The target is a BMC domain-containing protein from Propionibacteriaceae, named for the fold that builds bacterial microcompartment shells. The sequence shown may be one domain of it.

Target sequence: MQALGSIEVVGLVAGIEAADVACKAANVRLVGYELAKGGGYVAIKVMGDVGAVKAAIDAAETAAARLGRVVSTLVIPRPSEQLETLVFSPTTVGPGRDGDQQGS

Starting minibinder, 75 residues: SKAKKILEIMAEMLAGGNEEELEKELKELVKDMDKEEVVREIEEMFNNGEAQKMFGKYSKETLKLFFEILLPKLQ

A model of the two together, with the target as the first chain:
């Protein structure tokens, strides 16, 4: 499975900038986002090769920090089946797990 | 049109405008509108490239994400 990256920021604009920068900085795909209840937090989730995900999250963190607060970042090289459920849960908004069933 | 005004407010947010003030303006703009009609019009503007011209540097996917994140806040 590909690596999972997540960046959680405060503010809508910071979240959008994080997503834009992450996808432009490395060969990753946006797999979803999540709005934290009551806190105004936006979590952006990407997947790709471990190196690409690390680069994307690092660039996104730098860019988002200029616009708002970065709450957390996370890079998981080999996400478990349970973590996949959290990423694609009913509360997660996004394109879903398109292409996850294909072998390389 | 209301769809164009919504996109202009979004563009001002991205350009560094006051997010709280602009979000308040947006909520006032949309509270009496036909939401489904305006969403369709906005999607048309994304498809024909007019929305892209308003935002400049952001990709079409990023702009669609922005609208999708913003939409629940408008309801």
């Amino acid at each position: 499975m590909q690596a999972l990256g997540s960046i959680e920021v405060v503010g809508l604009v910071a979240g959008i900038e994080a997503a834009d920068v992450a996808c432009k900085a490395a060969n990753v795909r946006l797999v979803g986002y999540e709005l934290a209840k009551g806190g105004g937090y936006v979590a952006i989730k990407v997947m790709g090769d471990v190196g690409a995900v690390k680069a994307a999250i690092d660039a996104a963190e730098t860019a988002a920090a200029r616009l708002g607060r970065v709450v957390s970042t996370l890079v998981i090289p080999r996400p478990s089946e349970q973590l996949e459920t959290l990423v694609f849960s009913p509360t997660t908004v996004g394109p879903g797990r398109d292409g996850d069933q294909q072998g390389s | 049109s209301k769809a164009k005004k919504i996109l202009e407010i979004m563009a001002e947010m991205l350009a560094g405008g006051n997010e709280e003030e602009l979000e308040k303006e947006l909520k006032e703009l949309v509270k009496d509108m036909d939401k489904e009609e305006v969403v369709r019009e906005i999607e048309e503007m994304f498809n024909n490239g007019e929305a892209q011209k308003m935002f400049g540097k952001y990709s079409k996917e990023t702009l669609k994400l922005f609208f999708e994140i913003l939409l629940p806040k408008l309801q």

The site spans a target helix running from about Leu12 to Lys24, neighboring strands that carry Leu30, Tyr33 and Leu35, and a loop at Gly39. All structures and binding outcomes here are predictions from modeled complexes, not measurements.

Each trial makes substitutions in the incumbent, the best binder so far. The first incumbent is the starting design, which has no reliable placement on the target.

## Trial 1

Met13 to Tyr and Leu14 to Tyr alter the binder's first helix, Ser59 to Asn a loop, and Phe66 to Met its fifth helix. None of the old residues has a known partner.

The substitutions leave the predicted hold on the target looser. The variant also lacks a dependable pose, so contacts cannot say why.

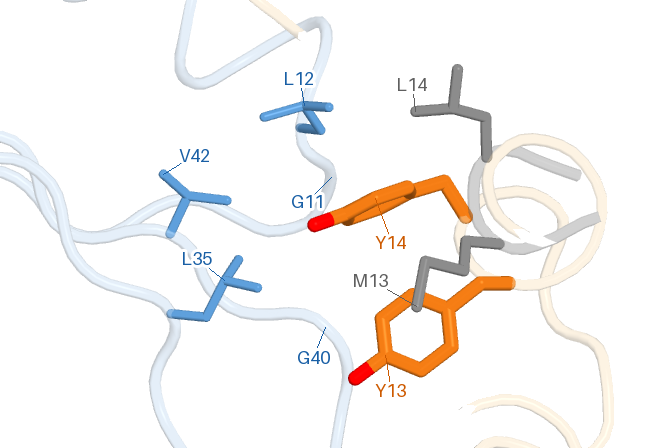
Leu14 to Tyr and Met13 to Tyr near target Gly11, Leu12 and Leu35, with the old binder laid onto the new pose; old side chains are gray, new ones orange and target residues blue. Only one of the repeated predictions is pictured each time, with dashes for its possible hydrogen bonds; the text goes by what most predictions agree on, which may be fewer bonds.

## Trial 2

Glu19 to Asp shortens an acid in helix 2, while Thr62 to Val, Leu65 to Ile and Phe66 to Leu alter helix 5, all without established contacts.

This is probably a worse binder. Its placement remains uncertain, and the starting design stays.

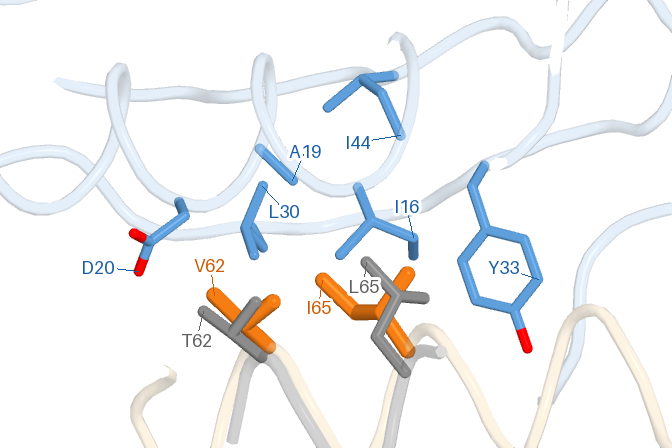
Leu65 to Ile and Thr62 to Val near target Ile16, Asp20, Leu30 and Tyr33.

## Trial 3

Tyr58 to His and Thr62 to Asn accompany two new aromatic rings in helix 5, Leu65 to Tyr and Ile69 to Phe. Again there are no known contacts to compare.

The combination seems to hurt predicted binding. No trustworthy pose emerges to explain the loss.

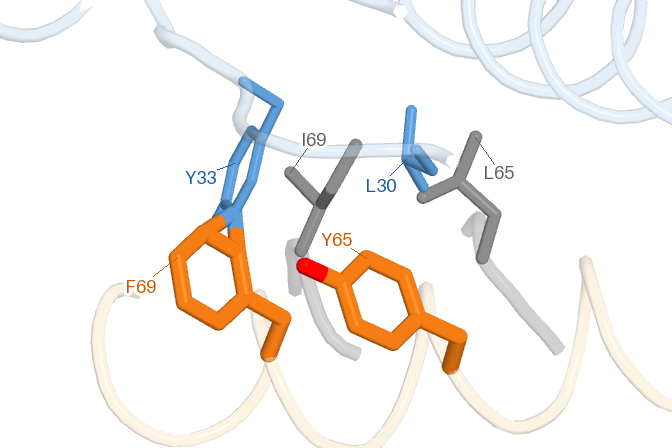
Ile69 to Phe and Leu65 to Tyr near target Leu30 and Tyr33, with the old binder laid onto the new pose.

## Trial 4

Tyr58 to Phe removes a loop hydroxyl, and Leu65 to Pro and Leu70 to Val alter helix 5 of the still unplaced binder.

The modeled effect is to weaken binding, and the pose stays unresolved. Proline may disturb the helix, though its effect is not isolated.

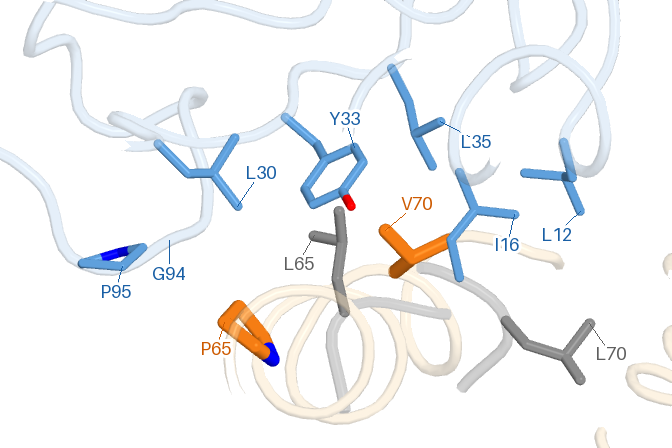
Leu65 to Pro and Leu70 to Val near target Leu12, Ile16, Leu30 and Tyr33.

## Trial 5

Pro72 to His is a lone substitution near the end of helix 5, where the proline has no assigned partner.

It leaves the predicted hold far tighter, and the variant becomes the incumbent. The binder now has a credible pose, in which His72 hydrogen-bonds to the target's Tyr33 and lies against both Tyr33 and Leu35. Histidine's flat, polar ring plausibly suits a tyrosine beside a leucine, and removing proline may also steady the helix.

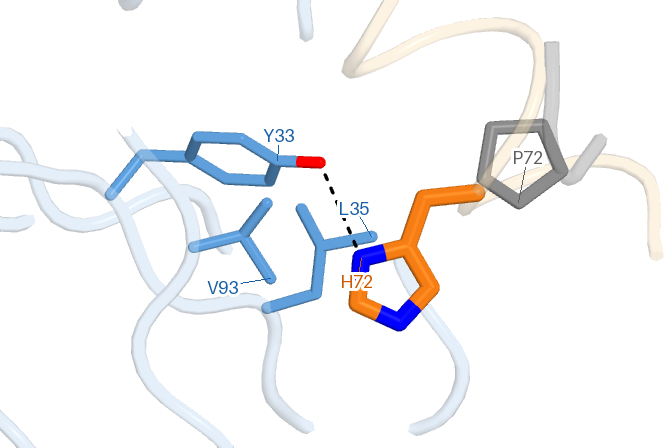
Pro72 to His beside target Tyr33 and Leu35.

## Trial 6

The substitutions are Leu14 to Asn, Tyr58 to Glu, Leu65 to Phe and Phe66 to Gln. On the target, Leu14 grazes Val13 and Ile16, while Tyr58 hydrogen-bonds to Glu17 and rests on Asp20. Leu65 contacts Ile16, Leu30 and Tyr33, and Phe66 covers Leu12 and Ile16.

The prediction is a worse binder. Glu58 puts negative charge near the target's Glu17, and polar Gln66 sits on hydrophobic residues, both likely costs. Phe65 gives up Ile16 for Gly32 and Ile44, and the binder's Glu68 loses a backbone hydrogen bond with Tyr33.

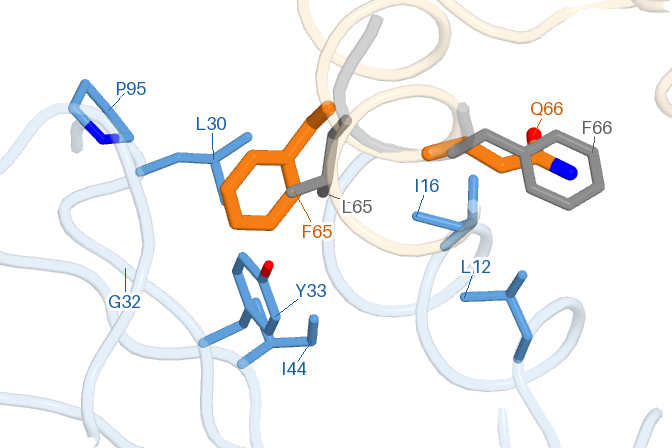
Leu65 to Phe and Phe66 to Gln among target Leu12, Ile16, Leu30, Tyr33 and Ile44.

## Trial 7

Val39 to Thr in helix 3, with Phe55 to Met and Gly56 to Pro in a loop, changes residues that make no lasting target contact. Glu68 to Asp shortens the residue with a backbone hydrogen bond to the target's Tyr33.

The set seems to help predicted binding and is carried forward. Asp68 hydrogen-bonds to Tyr33, while the others remain off the interface. The shorter acid may fit better, or proline may stiffen the loop; the trial cannot separate them.

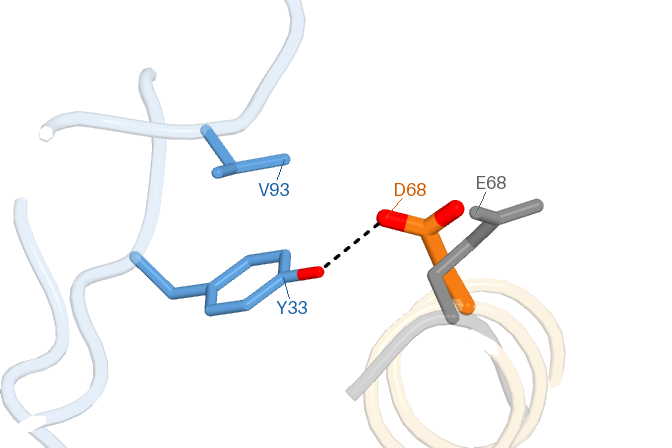
Glu68 to Asp near target Tyr33 and Val93.

## Trial 8

Phe66 to Ala, Ile69 to Thr and His72 to Phe all fall in helix 5. Phe66 covers the target's Leu12 and Ile16, Ile69 contacts Leu12, Tyr33 and Leu35, and His72 hydrogen-bonds to Tyr33 beside Leu35.

Together they greatly weaken modeled binding. Ala66 no longer reaches Leu12, Thr69 and Phe72 both lose Tyr33, and the binder's Ser59 loses its backbone hydrogen bond to Asp20. Reduced hydrophobic coverage and a ring unable to replace histidine's hydrogen bond probably share the cost.

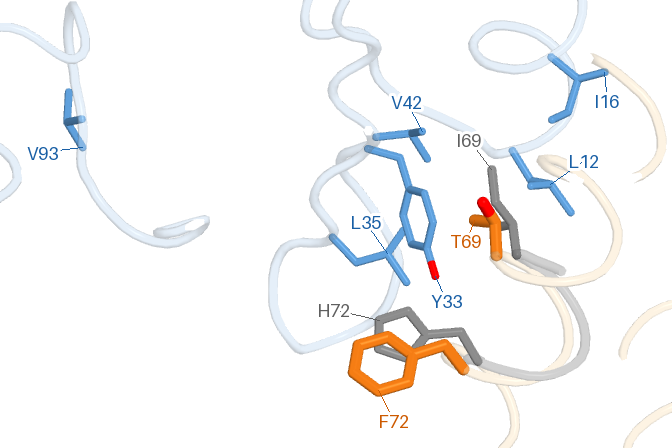
Ile69 to Thr and His72 to Phe near target Leu12, Tyr33 and Leu35.

## Trial 9

Ser59 to Tyr, Asp68 to Leu and Lys73 to Arg replace hydrogen-bonding residues. Ser59 uses its backbone to reach the target's Asp20, Asp68 bonds to Tyr33, and Lys73 to the backbone of Gly39.

The predicted hold is about as it was, so the incumbent stays. Tyr59 and Arg73 preserve their bonds, and Tyr59 adds packing against Cys23 and Lys24. However, Leu68 only brushes Tyr33, and the binder's Lys57 loses a salt bridge with Glu17. These and other gains and losses may cancel.

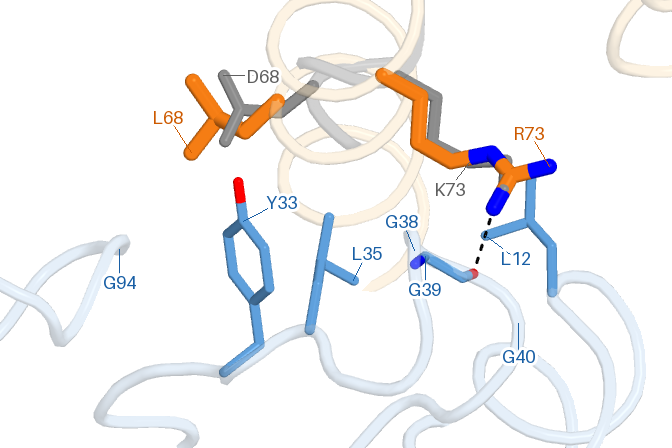
Lys73 to Arg and Asp68 to Leu near target Tyr33, Leu35 and Gly39.

## Trial 10

Leu26 to Ala changes a helix 2 residue away from the interface. Thr62 to Ala removes a hydroxyl bonded to the target's Asp20, and Phe66 to Met replaces the ring over Leu12 and Ile16.

This is probably a better binder, and it becomes the incumbent. Ala62 still touches Asp20, and Met66 keeps both hydrophobic partners. The binder's Ser59 gains a further hydrogen bond to Asp20, and Tyr58 settles against Glu17. Slimmer side chains may let the loop seat more closely, though no one substitution can claim the gain.

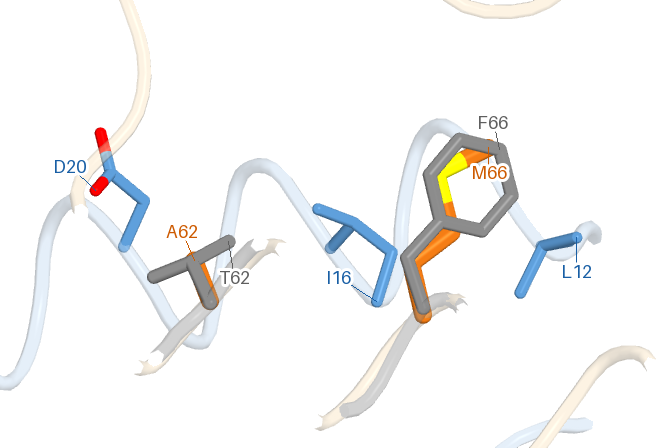
Phe66 to Met and Thr62 to Ala beside target Leu12, Ile16 and Asp20.

## Trial 11

The trial combines Tyr58 to Asp, Glu61 to Gly and Ala62 to Gly. Tyr58 lies across the target's Ile16, Glu17 and Asp20, hydrogen-bonding to Glu17. Glu61 contacts Leu30, and Ala62 contacts Asp20.

These changes seem to hurt predicted binding badly. Asp58 makes no lasting contact, the glycines scarcely reach the target, and the binder's Lys57 and Ser59 lose their hydrogen bonds to Lys24 and Asp20. As in trial 6, an acid at position 58 is probably repelled by this acidic surface, and glycines may loosen helix 5.

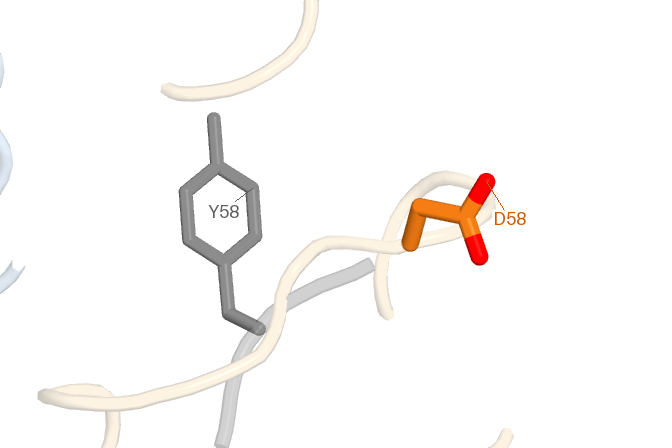
Tyr58 to Asp, with the old binder laid onto the new pose and no target residue close enough to draw.

## Trial 12

The substitutions are Glu19 to Trp, Ser59 to Gln, Met66 to Phe and Lys73 to His. Glu19 hydrogen-bonds to the target's Leu12 backbone and touches Val13, while Ser59 bonds to Asp20. Met66 covers Leu12 and Ile16, and Lys73 lies along Leu35 to reach the Gly39 backbone.

Their computed effect is to weaken binding sharply, and the pose is no longer reliable. Earlier incumbents docked with Phe66, so suspicion falls more on replacing the hydrogen-bonding residues together.

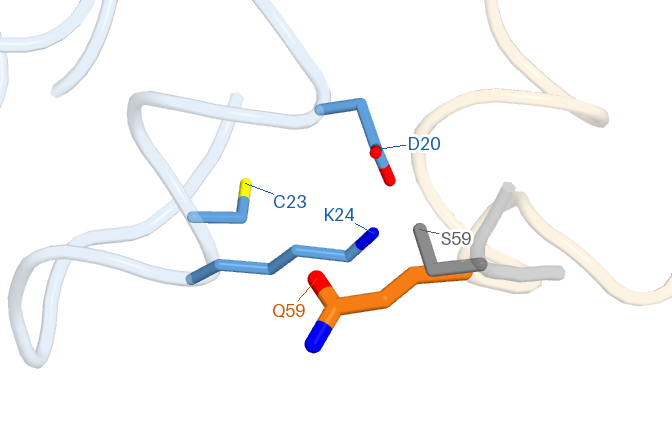
Ser59 to Gln near target Asp20, Cys23 and Lys24.

## Trial 13

Met13 to Gln changes a residue grazing the target's Leu12 and Val13, and Tyr58 to Phe removes the hydroxyl bonded to Glu17. Ala62 to Arg enlarges the residue against Asp20, and Ile69 to Val trims the one against Leu12 and Tyr33.

The predicted hold is far looser, with no dependable pose. Although arginine complements Asp20 in charge, it may be too bulky here. The missing hydroxyl or reduced packing could equally contribute.

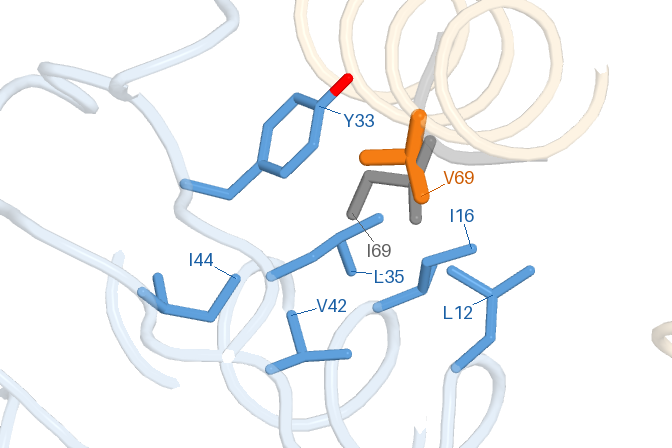
Ile69 to Val among target Leu12, Ile16, Tyr33 and Leu35.

## Trial 14

Glu19 to Asp shortens the acid that reaches the target's Leu12 backbone and Val13. Leu65 to Phe enlarges the residue between Ile16, Leu30 and Tyr33.

The result is probably a worse binder, despite new packing by the binder's Met13 and Leu14. Asp19 loses the hydrogen bond and only skims Val13, suggesting it is too short. Phe65 touches Gly32 and Pro95 but abandons Ile16, as in trial 6, so the ring may fit less well than leucine.

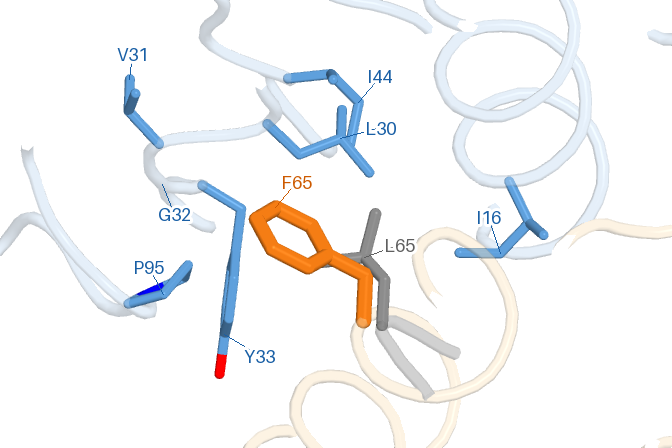
Leu65 to Phe among target Ile16, Leu30, Gly32, Tyr33 and Pro95.

## Trial 15

Val38 to Leu changes a helix 3 residue with no regular target partner. Glu61 to Leu replaces an acid lying against the target's Leu30.

The pair seems to help predicted binding and is carried forward. Leu61 keeps the Leu30 contact, and a hydrocarbon side chain probably suits that neighbor better than a charged one. Leu38 remains off the interface but could contribute through the binder's own packing.

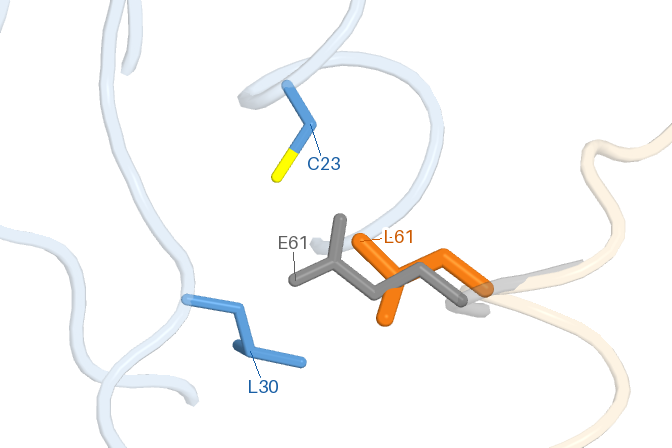
Glu61 to Leu near target Cys23 and Leu30.

## Trial 16

Glu19 to Met, Leu65 to Glu, Ile69 to Phe and Gln75 to Asp are made together. Glu19 hydrogen-bonds to the target backbone at Leu12 and Val13. Leu65 contacts Ile16, Leu30 and Tyr33, Ile69 contacts Leu12 and Tyr33, and terminal Gln75 has no steady partner.

The modeled effect is a severe weakening, with the binder's placement again uncertain. Likely causes include a charge in the hydrophobic patch, crowding by Phe69, and methionine's inability to replace glutamate's hydrogen bonds.

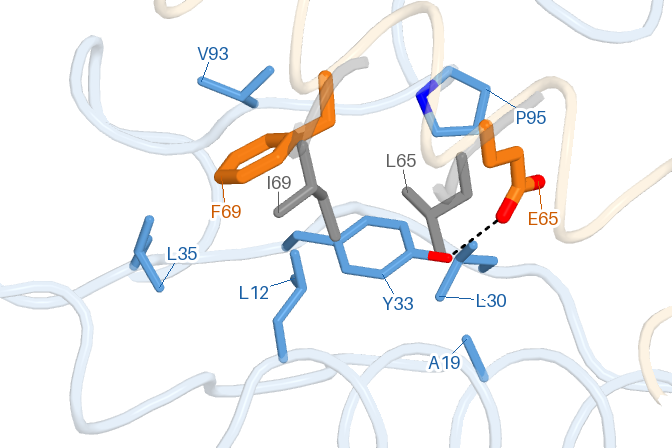
Leu65 to Glu and Ile69 to Phe near target Leu12, Leu30, Tyr33 and Leu35.

## Trial 17

Leu14 to Ile reshapes a residue resting on the target's Val13, and Glu23 to Gln neutralizes one that grazes Leu12.

The predicted hold is essentially unchanged, and the incumbent stays. Ile14 touches Val13 more lightly, Gln23 remains marginal, and the binder's Glu19 gains contact with Gly11 and Leu12. These edge positions appear to tolerate conservative changes.

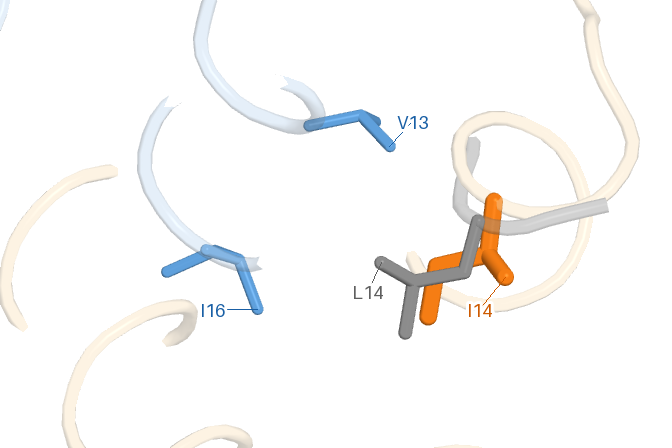
Leu14 to Ile beside target Val13 and Ile16.

## The resulting design

The best design comes from trial 15. It carries Pro72 to His; Val39 to Thr, Phe55 to Met, Gly56 to Pro and Glu68 to Asp; Leu26 to Ala, Thr62 to Ala and Phe66 to Met; and Val38 to Leu and Glu61 to Leu. It is predicted to bind far better than the start, with a confidently modeled interface.

Final sequence: SKAKKILEIMAEMLAGGNEEELEKEAKELVKDMDKEELTREIEEMFNNGEAQKMMPKYSKLALKLMFDILLHKLQ

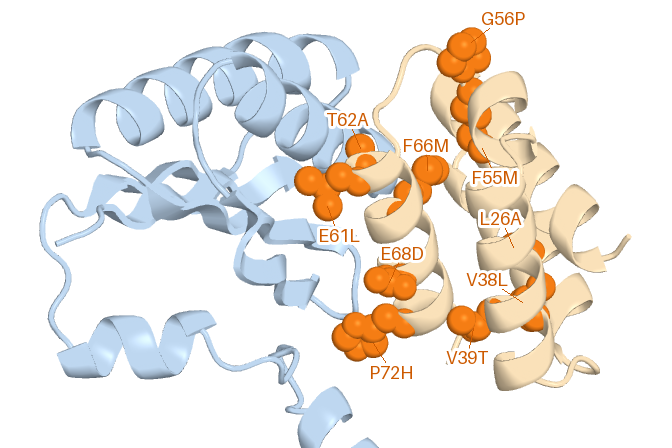
The final complex, with the target pale blue, the binder pale orange and side chains that differ from the start as orange spheres.

The predictions favor a helix that lays medium-sized hydrophobic side chains across the target's Leu12, Ile16, Leu30 and Tyr33, supplied here by the binder's Leu61, Leu65, Met66, Ile69 and Leu70. At its end, they favor His72, a polar ring that bonds to Tyr33 and covers Leu35. This is the only substitution tested alone, so other preferences are less certain.

Hydrogen bonds border that core. The models favor Tyr58 and Ser59 as donors to the target's Glu17 and Asp20, with a small residue such as alanine at binder position 62. They also favor a full-length glutamate at binder position 19 for the Leu12 and Val13 backbone, and lysine or arginine at 73 for the Gly39 backbone.

The predictions argue against acids at binder position 58, charged or aromatic residues at 65, smaller or polar replacements at 66 and 69, and glycine or proline within the binding helix.